Designing a nanobody against a Mutator family transposase

How can one binder suit both charged and oily surfaces? This site on a bacterial Mutator family transposase combines an acidic turn, a loop of mostly small residues, and a helix bearing hydrophobic side chains. Burying any polar group here costs it its water, which a binder must repay with well-placed partners.

Target sequence: MSKSFVCSITEQLDPLVNEWQNRSLSAAHYPYLMTDVLYIKIREDHRVLSKSCHISIGITDEGEREIIGFMIQNEESDDTWSTFFEHLKERGLQGTELIISDAHKGLVAAIRQSFTNASWQRC

Starting nanobody: EVQLQASGGGFVQPGGSLRLSCAASGSTFSNYRMGWFRQAPGKEREFVSAINKSEGGRSYYADSVKGRFTISRDNSKNTVYLQMNSLRAEDTATYYCAPLLPYGYYYPYSYWGQGTQVTVSS

Numbering runs sequentially along each chain, not by an antibody scheme. All structures and outcomes here are a structural model's predictions, plausible but unverified by experiment. Each candidate makes replacements in the template, the best nanobody so far, and is compared with it.

1. What do R33D and A50F do together? The nanobody's Arg33, in CDR1, forms a salt bridge with target Glu66 and hydrogen-bonds to the target's Ala27 backbone; Ala50, in CDR2, rests against Ala27. Prediction: the candidate ranks far lower, with no reliable docking. Aspartate may repel Glu66, and phenylalanine may crowd Ala27; either could suffice.

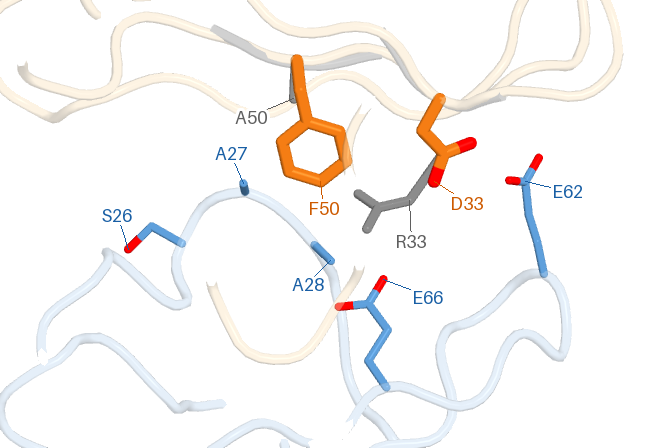
R33D and A50F laid onto the template's pose near target Ala27 and Glu66, with old side chains gray, new ones orange and target residues blue. The close-ups each come from a single predicted structure, whose polar contacts are dashed; the discussion ignores those that don't recur across predictions.

2. What about N52R with Y105F? Asn52, in CDR2, hydrogen-bonds to target Asp61 and lies against Glu62, while Tyr105, in CDR3, leans on target Trp20. Prediction: binding is expected to be much weaker, and no dependable complex emerges. Arginine complements the acids in charge but may be too long, though the lost tyrosine hydroxyl could also matter.

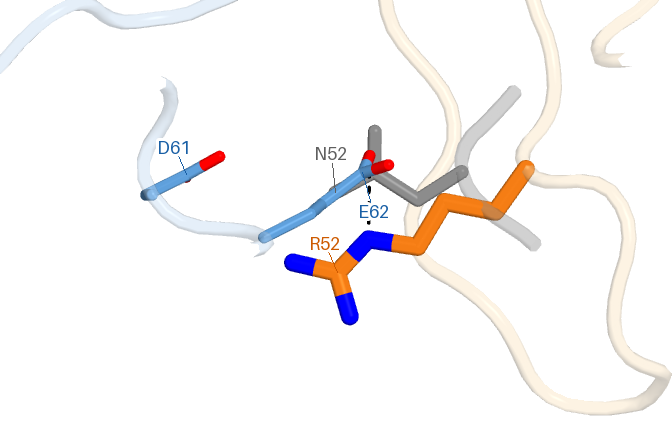
N52R beside target Asp61 and Glu62.

3. How does Y105W fare, enlarging the ring that meets target Trp20? Prediction: the rank is essentially unchanged, and the template stays. The new indole only grazes Trp20, suggesting that close contact from this position is dispensable.

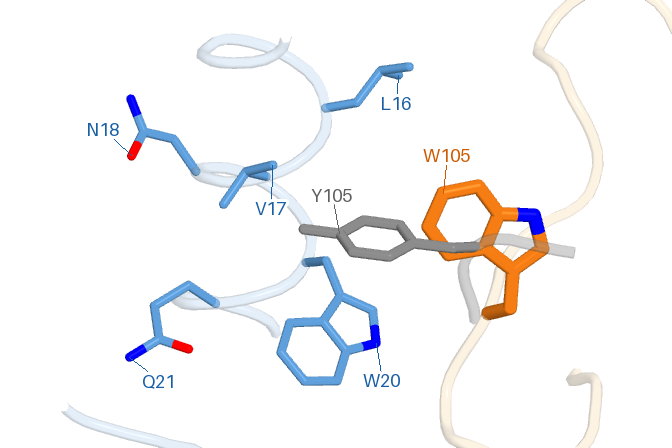
Y105W near target Leu16, Val17 and Trp20.

4. What follows from N52S and S54N in CDR2? Asn52 bonds to target Asp61, and Ser54 just brushes target Glu62. Prediction: this candidate ranks far lower and cannot be placed with confidence. Serine may fall short of Asp61, but the effect of Asn54 cannot be separated out.

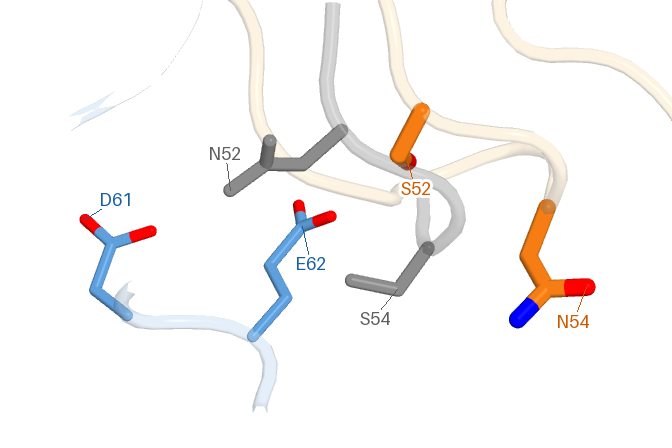
N52S and S54N beside target Asp61 and Glu62.

5. What does A50Y do where the nanobody's methyl group meets target Ala27? Prediction: a much weaker binder is expected, with no settled orientation. The surfaces probably approach too closely for a ring, which would fit the phenylalanine in candidate 1 too.

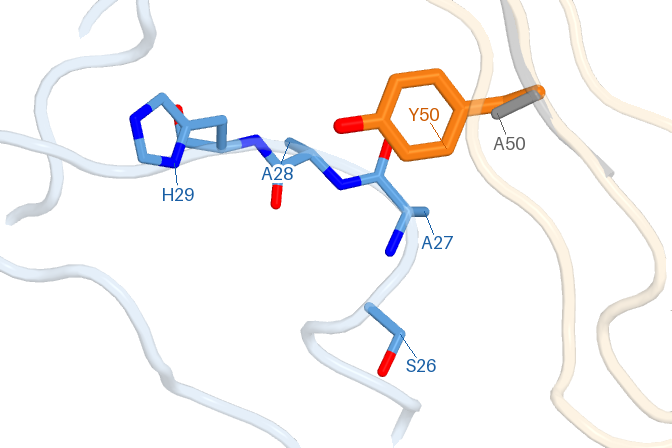
A50Y laid onto the template's pose beside target Ser26 through His29.

6. How do L100Q and Y105D affect CDR3? Leu100 skims target Ala27, and Tyr105 contacts target Trp20. Prediction: the nanobody is predicted to bind far worse, and its placement becomes uncertain. Aspartate is a poor partner for an indole face, and glutamine might unsettle the loop; the two effects are confounded.

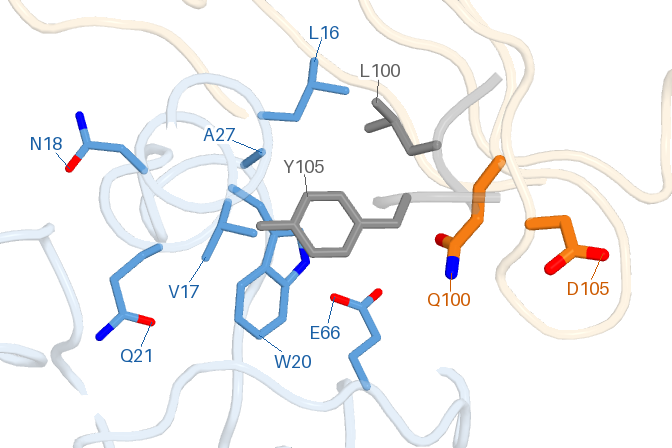
L100Q and Y105D laid onto the template's pose near target Trp20, Ala27 and Glu66.

7. What happens with R58G and Y103F? Arg58, in CDR2, lies against target His29; Tyr103, in CDR3, touches target Ile67 and makes a backbone hydrogen bond to Trp20. Prediction: the candidate ranks lower. Gly58 has no lasting contact, Phe103 makes only glancing ones, and the nanobody's Tyr60 loses its bond to the His29 backbone. Arg58 may brace that region, although either replacement could be responsible.

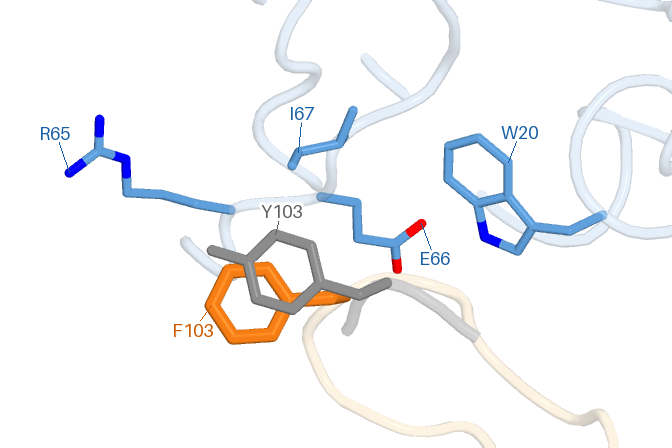
Y103F near target Trp20, Arg65, Glu66 and Ile67.

8. What comes of L101G, at a CDR3 leucine with no consistent target contact? Prediction: it is predicted to bind more tightly and becomes the template. Gly101 itself only brushes target Glu66. However, the nanobody's Pro102 gains a backbone-to-backbone hydrogen bond with target Ile67, Ser54 a backbone bond to Glu62, and Lys53 closer contact with Glu64. Glycine's small size and flexibility probably let the loops settle against the target.

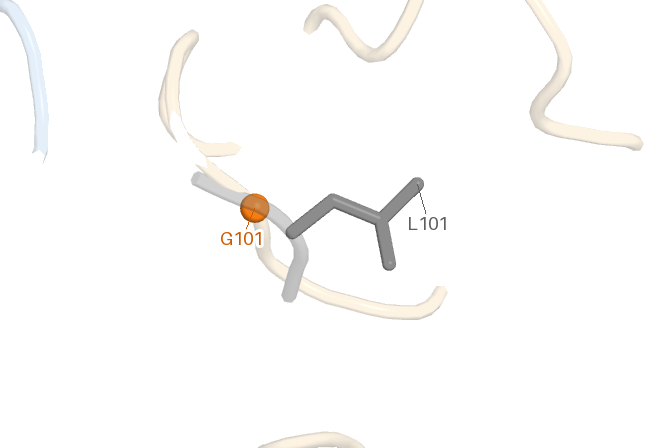
L101G, with no target residue close enough to be drawn.

9. What about N31T with Y109F? Asn31, in CDR1, grazes target Glu64, and Tyr109, in CDR3, has no steady partner in this template. Prediction: the rank holds about level, so neither is kept. Thr31 still grazes Glu64, Phe109 skims target Leu16, and the nanobody's Tyr106 leaves Trp20. These contacts appear peripheral.

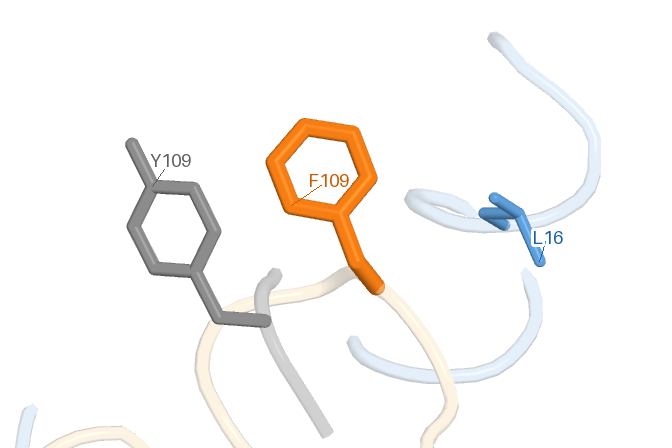
Y109F near target Leu16, with the old binder laid onto the new pose.

10. What does N52A do, removing the amide that bonds to target Asp61? Prediction: binding is predicted to be far weaker. Ala52 hardly reaches target Glu62. The nanobody's Tyr109 gains contact with target Glu19, but Arg33 loses its bond to Ala27, Ser54 its backbone bond to Glu62, and Tyr106 its contact with Trp20. Asn52 seems to position much of the interface.

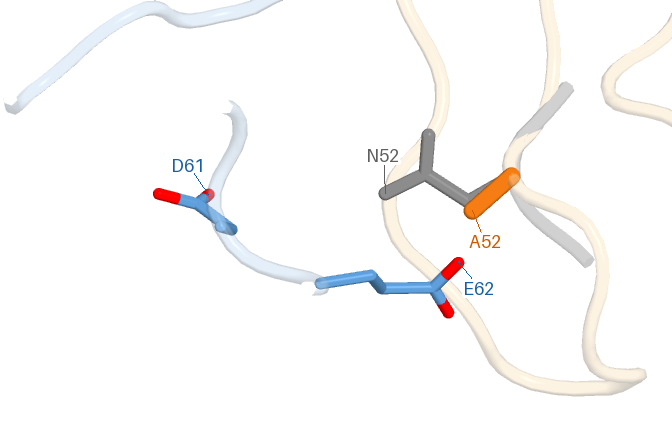
N52A beside target Asp61 and Glu62.

11. How do N52K and R58Y fare, at the residues meeting target Asp61 and His29 respectively? Prediction: the pair ranks far lower, without a trustworthy bound arrangement. Lysine may be unable to reproduce asparagine's short hydrogen bond, though Tyr58 may contribute.

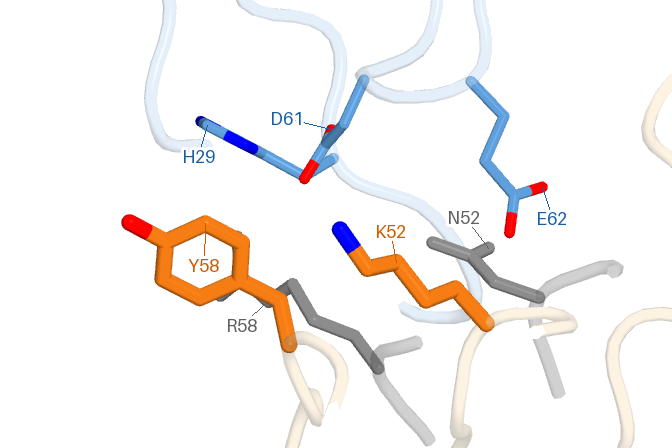
N52K and R58Y near target His29, Asp61 and Glu62.

12. What does Y109F do alone, where the tyrosine lacks a steady target contact? Prediction: it is expected to bind about as well and is not adopted. Phe109 now rests on target Trp20, but the nanobody's Pro102 and Tyr103 lose their hold on target Ile67, and Tyr103 its bond to Trp20. Gain and loss seem to cancel.

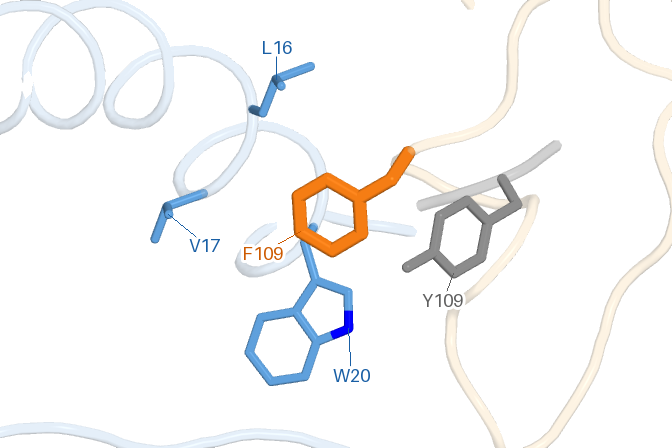
Y109F near target Leu16, Val17 and Trp20, with the old binder laid onto the new pose.

13. And N52R alone, at the asparagine facing target Asp61 and Glu62? Prediction: it ranks far lower, and the model finds no convincing complex. This replacement could therefore account for candidate 2. Since smaller and longer side chains both fare badly, precise shape and hydrogen bonding probably matter more here than charge.

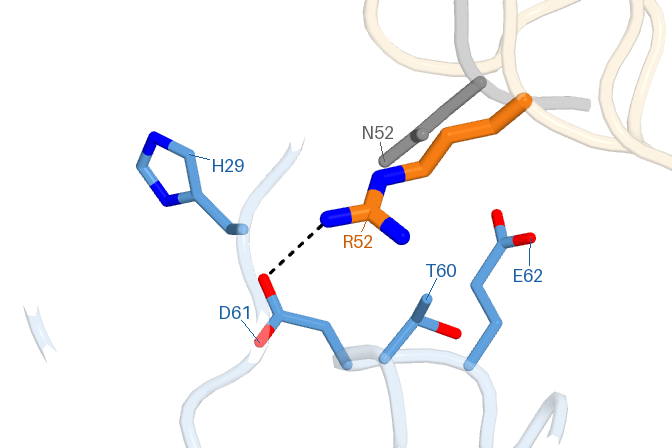
N52R near target His29, Thr60, Asp61 and Glu62.

14. What follows from P108Y with Y109F, at CDR3 neighbours that both lack steady target contacts? Prediction: a stronger binder is expected, and both replacements enter the template. Tyr108 lies against target Trp20 and Arg23, while Phe109 covers Leu16, Val17 and Trp20. The nanobody's Arg33 adds a salt bridge to target Glu64, although Pro102 and Tyr103 lose the same contacts as in candidate 12. The rings probably shield the helix's oily face from water. Y109F alone is neutral, so P108Y seems needed, whether by itself or in partnership.

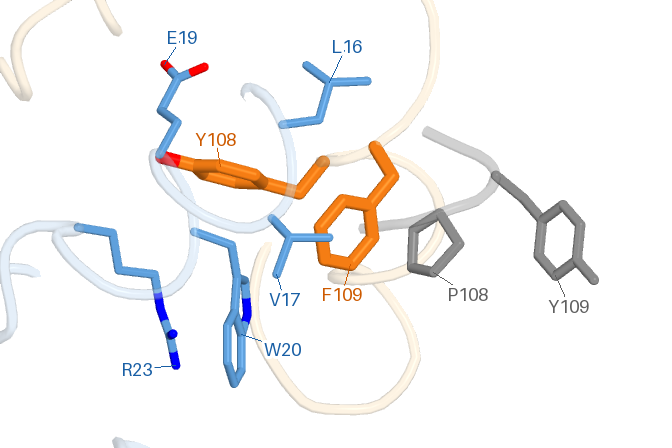
P108Y and Y109F near target Leu16, Val17, Trp20 and Arg23, with the old binder laid onto the new pose.

15. How does K53N fare? Lys53, in CDR2, lies along target Glu62 and Glu64, bonding to the first through its backbone and forming a salt bridge with the second. Prediction: the candidate is predicted to bind far worse, with no reliable placement. Asparagine probably lacks the reach and charge these glutamates call for.

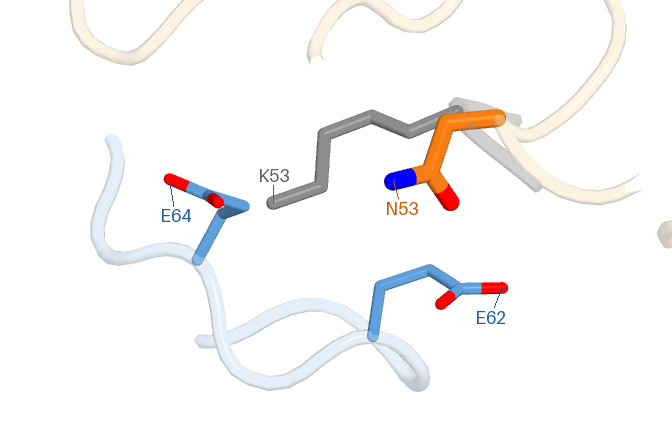
K53N beside target Glu62 and Glu64.

16. What does R33K do, changing the cation that bridges target Glu64 and Glu66? Prediction: its rank is much lower. Lys33 bonds to the target's Ala27 backbone and touches Ala28 instead, and the nanobody's Ser54 loses its bonds to Glu62. Arginine's broad guanidinium can apparently span the glutamates as lysine's amine cannot.

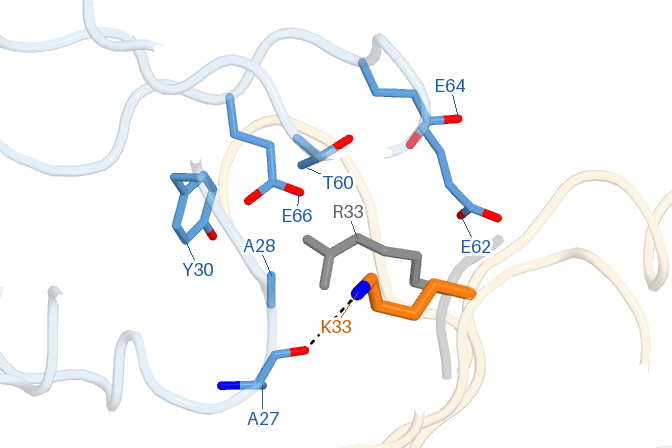
R33K among target Ala27, Ala28, Glu64 and Glu66.

17. What about R58L with F109L? Arg58 lies against target His29, and Phe109 against target Leu16, Val17 and Trp20. Prediction: much weaker binding is expected. Leu58 only skims His29 and Asp61, and Leu109 has no lasting contact. The nanobody's Tyr60 gains a bond to Asp61, but Arg33 loses its salt bridges. Leucine may lack the reach and flat face wanted at either position.

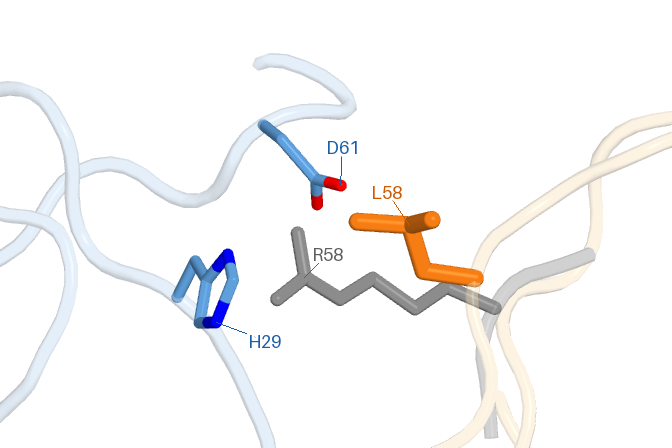
R58L beside target His29 and Asp61.

18. What happens with G101L and Y108R? Gly101 brushes target Glu66, and Tyr108 rests on target Trp20 and Arg23. Prediction: the candidate ranks far lower. Neither new side chain holds a target contact. The nanobody's Tyr60 gains a bond to Asp61, but Arg33 loses target Glu64 and Ser54 loses Glu62. Leucine presumably undoes the benefit seen in candidate 8, and Arg108 may be repelled by Arg23.

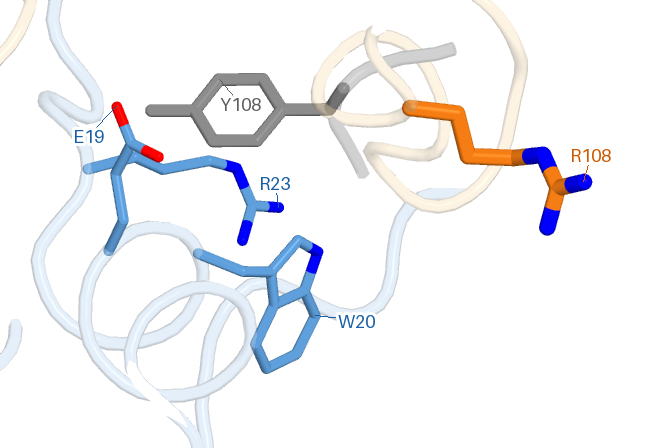
Y108R near target Glu19, Trp20 and Arg23.

The best design is candidate 14, carrying L101G, P108Y and Y109F. It ranks far higher than the start, with a confidently modelled interface.

Final nanobody: EVQLQASGGGFVQPGGSLRLSCAASGSTFSNYRMGWFRQAPGKEREFVSAINKSEGGRSYYADSVKGRFTISRDNSKNTVYLQMNSLRAEDTATYYCAPLGPYGYYYYFSYWGQGTQVTVSS

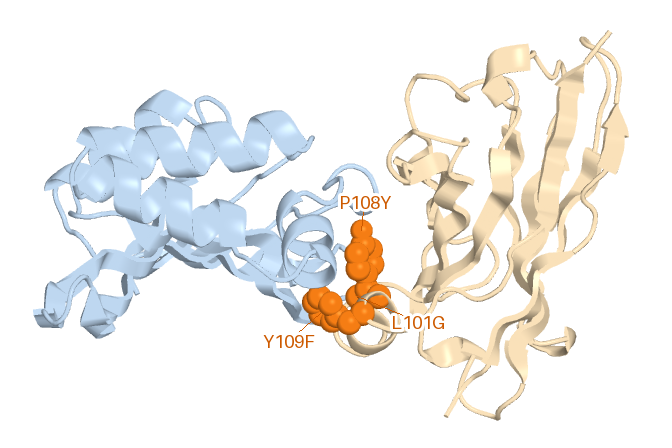
The final complex, with the target pale blue, the nanobody pale orange and the side chains that differ from the start as orange spheres.

What, then, does this target want? At its acidic turn, the predictions favor the nanobody's Arg33 spanning Glu64 and Glu66, Lys53 pairing with Glu64, Asn52 bonding to Asp61, and Ser54 bonding to Glu62. Along the target's Ser24 to His29 loop, they favor a small Ala50, flanked by framework Phe47 and Tyr60, with Arg58 retained against His29. On the target's helix, they favor the aromatic pair Tyr108 and Phe109 around Trp20, with framework Arg45 pairing with Glu19. Within CDR3, glycine is preferred to leucine at 101.

The predictions argue against a ring at nanobody position 50, shortening or lengthening Asn52, and removing the charge at 53. They also warn against treating positive charges as interchangeable: even lysine cannot stand in for Arg33.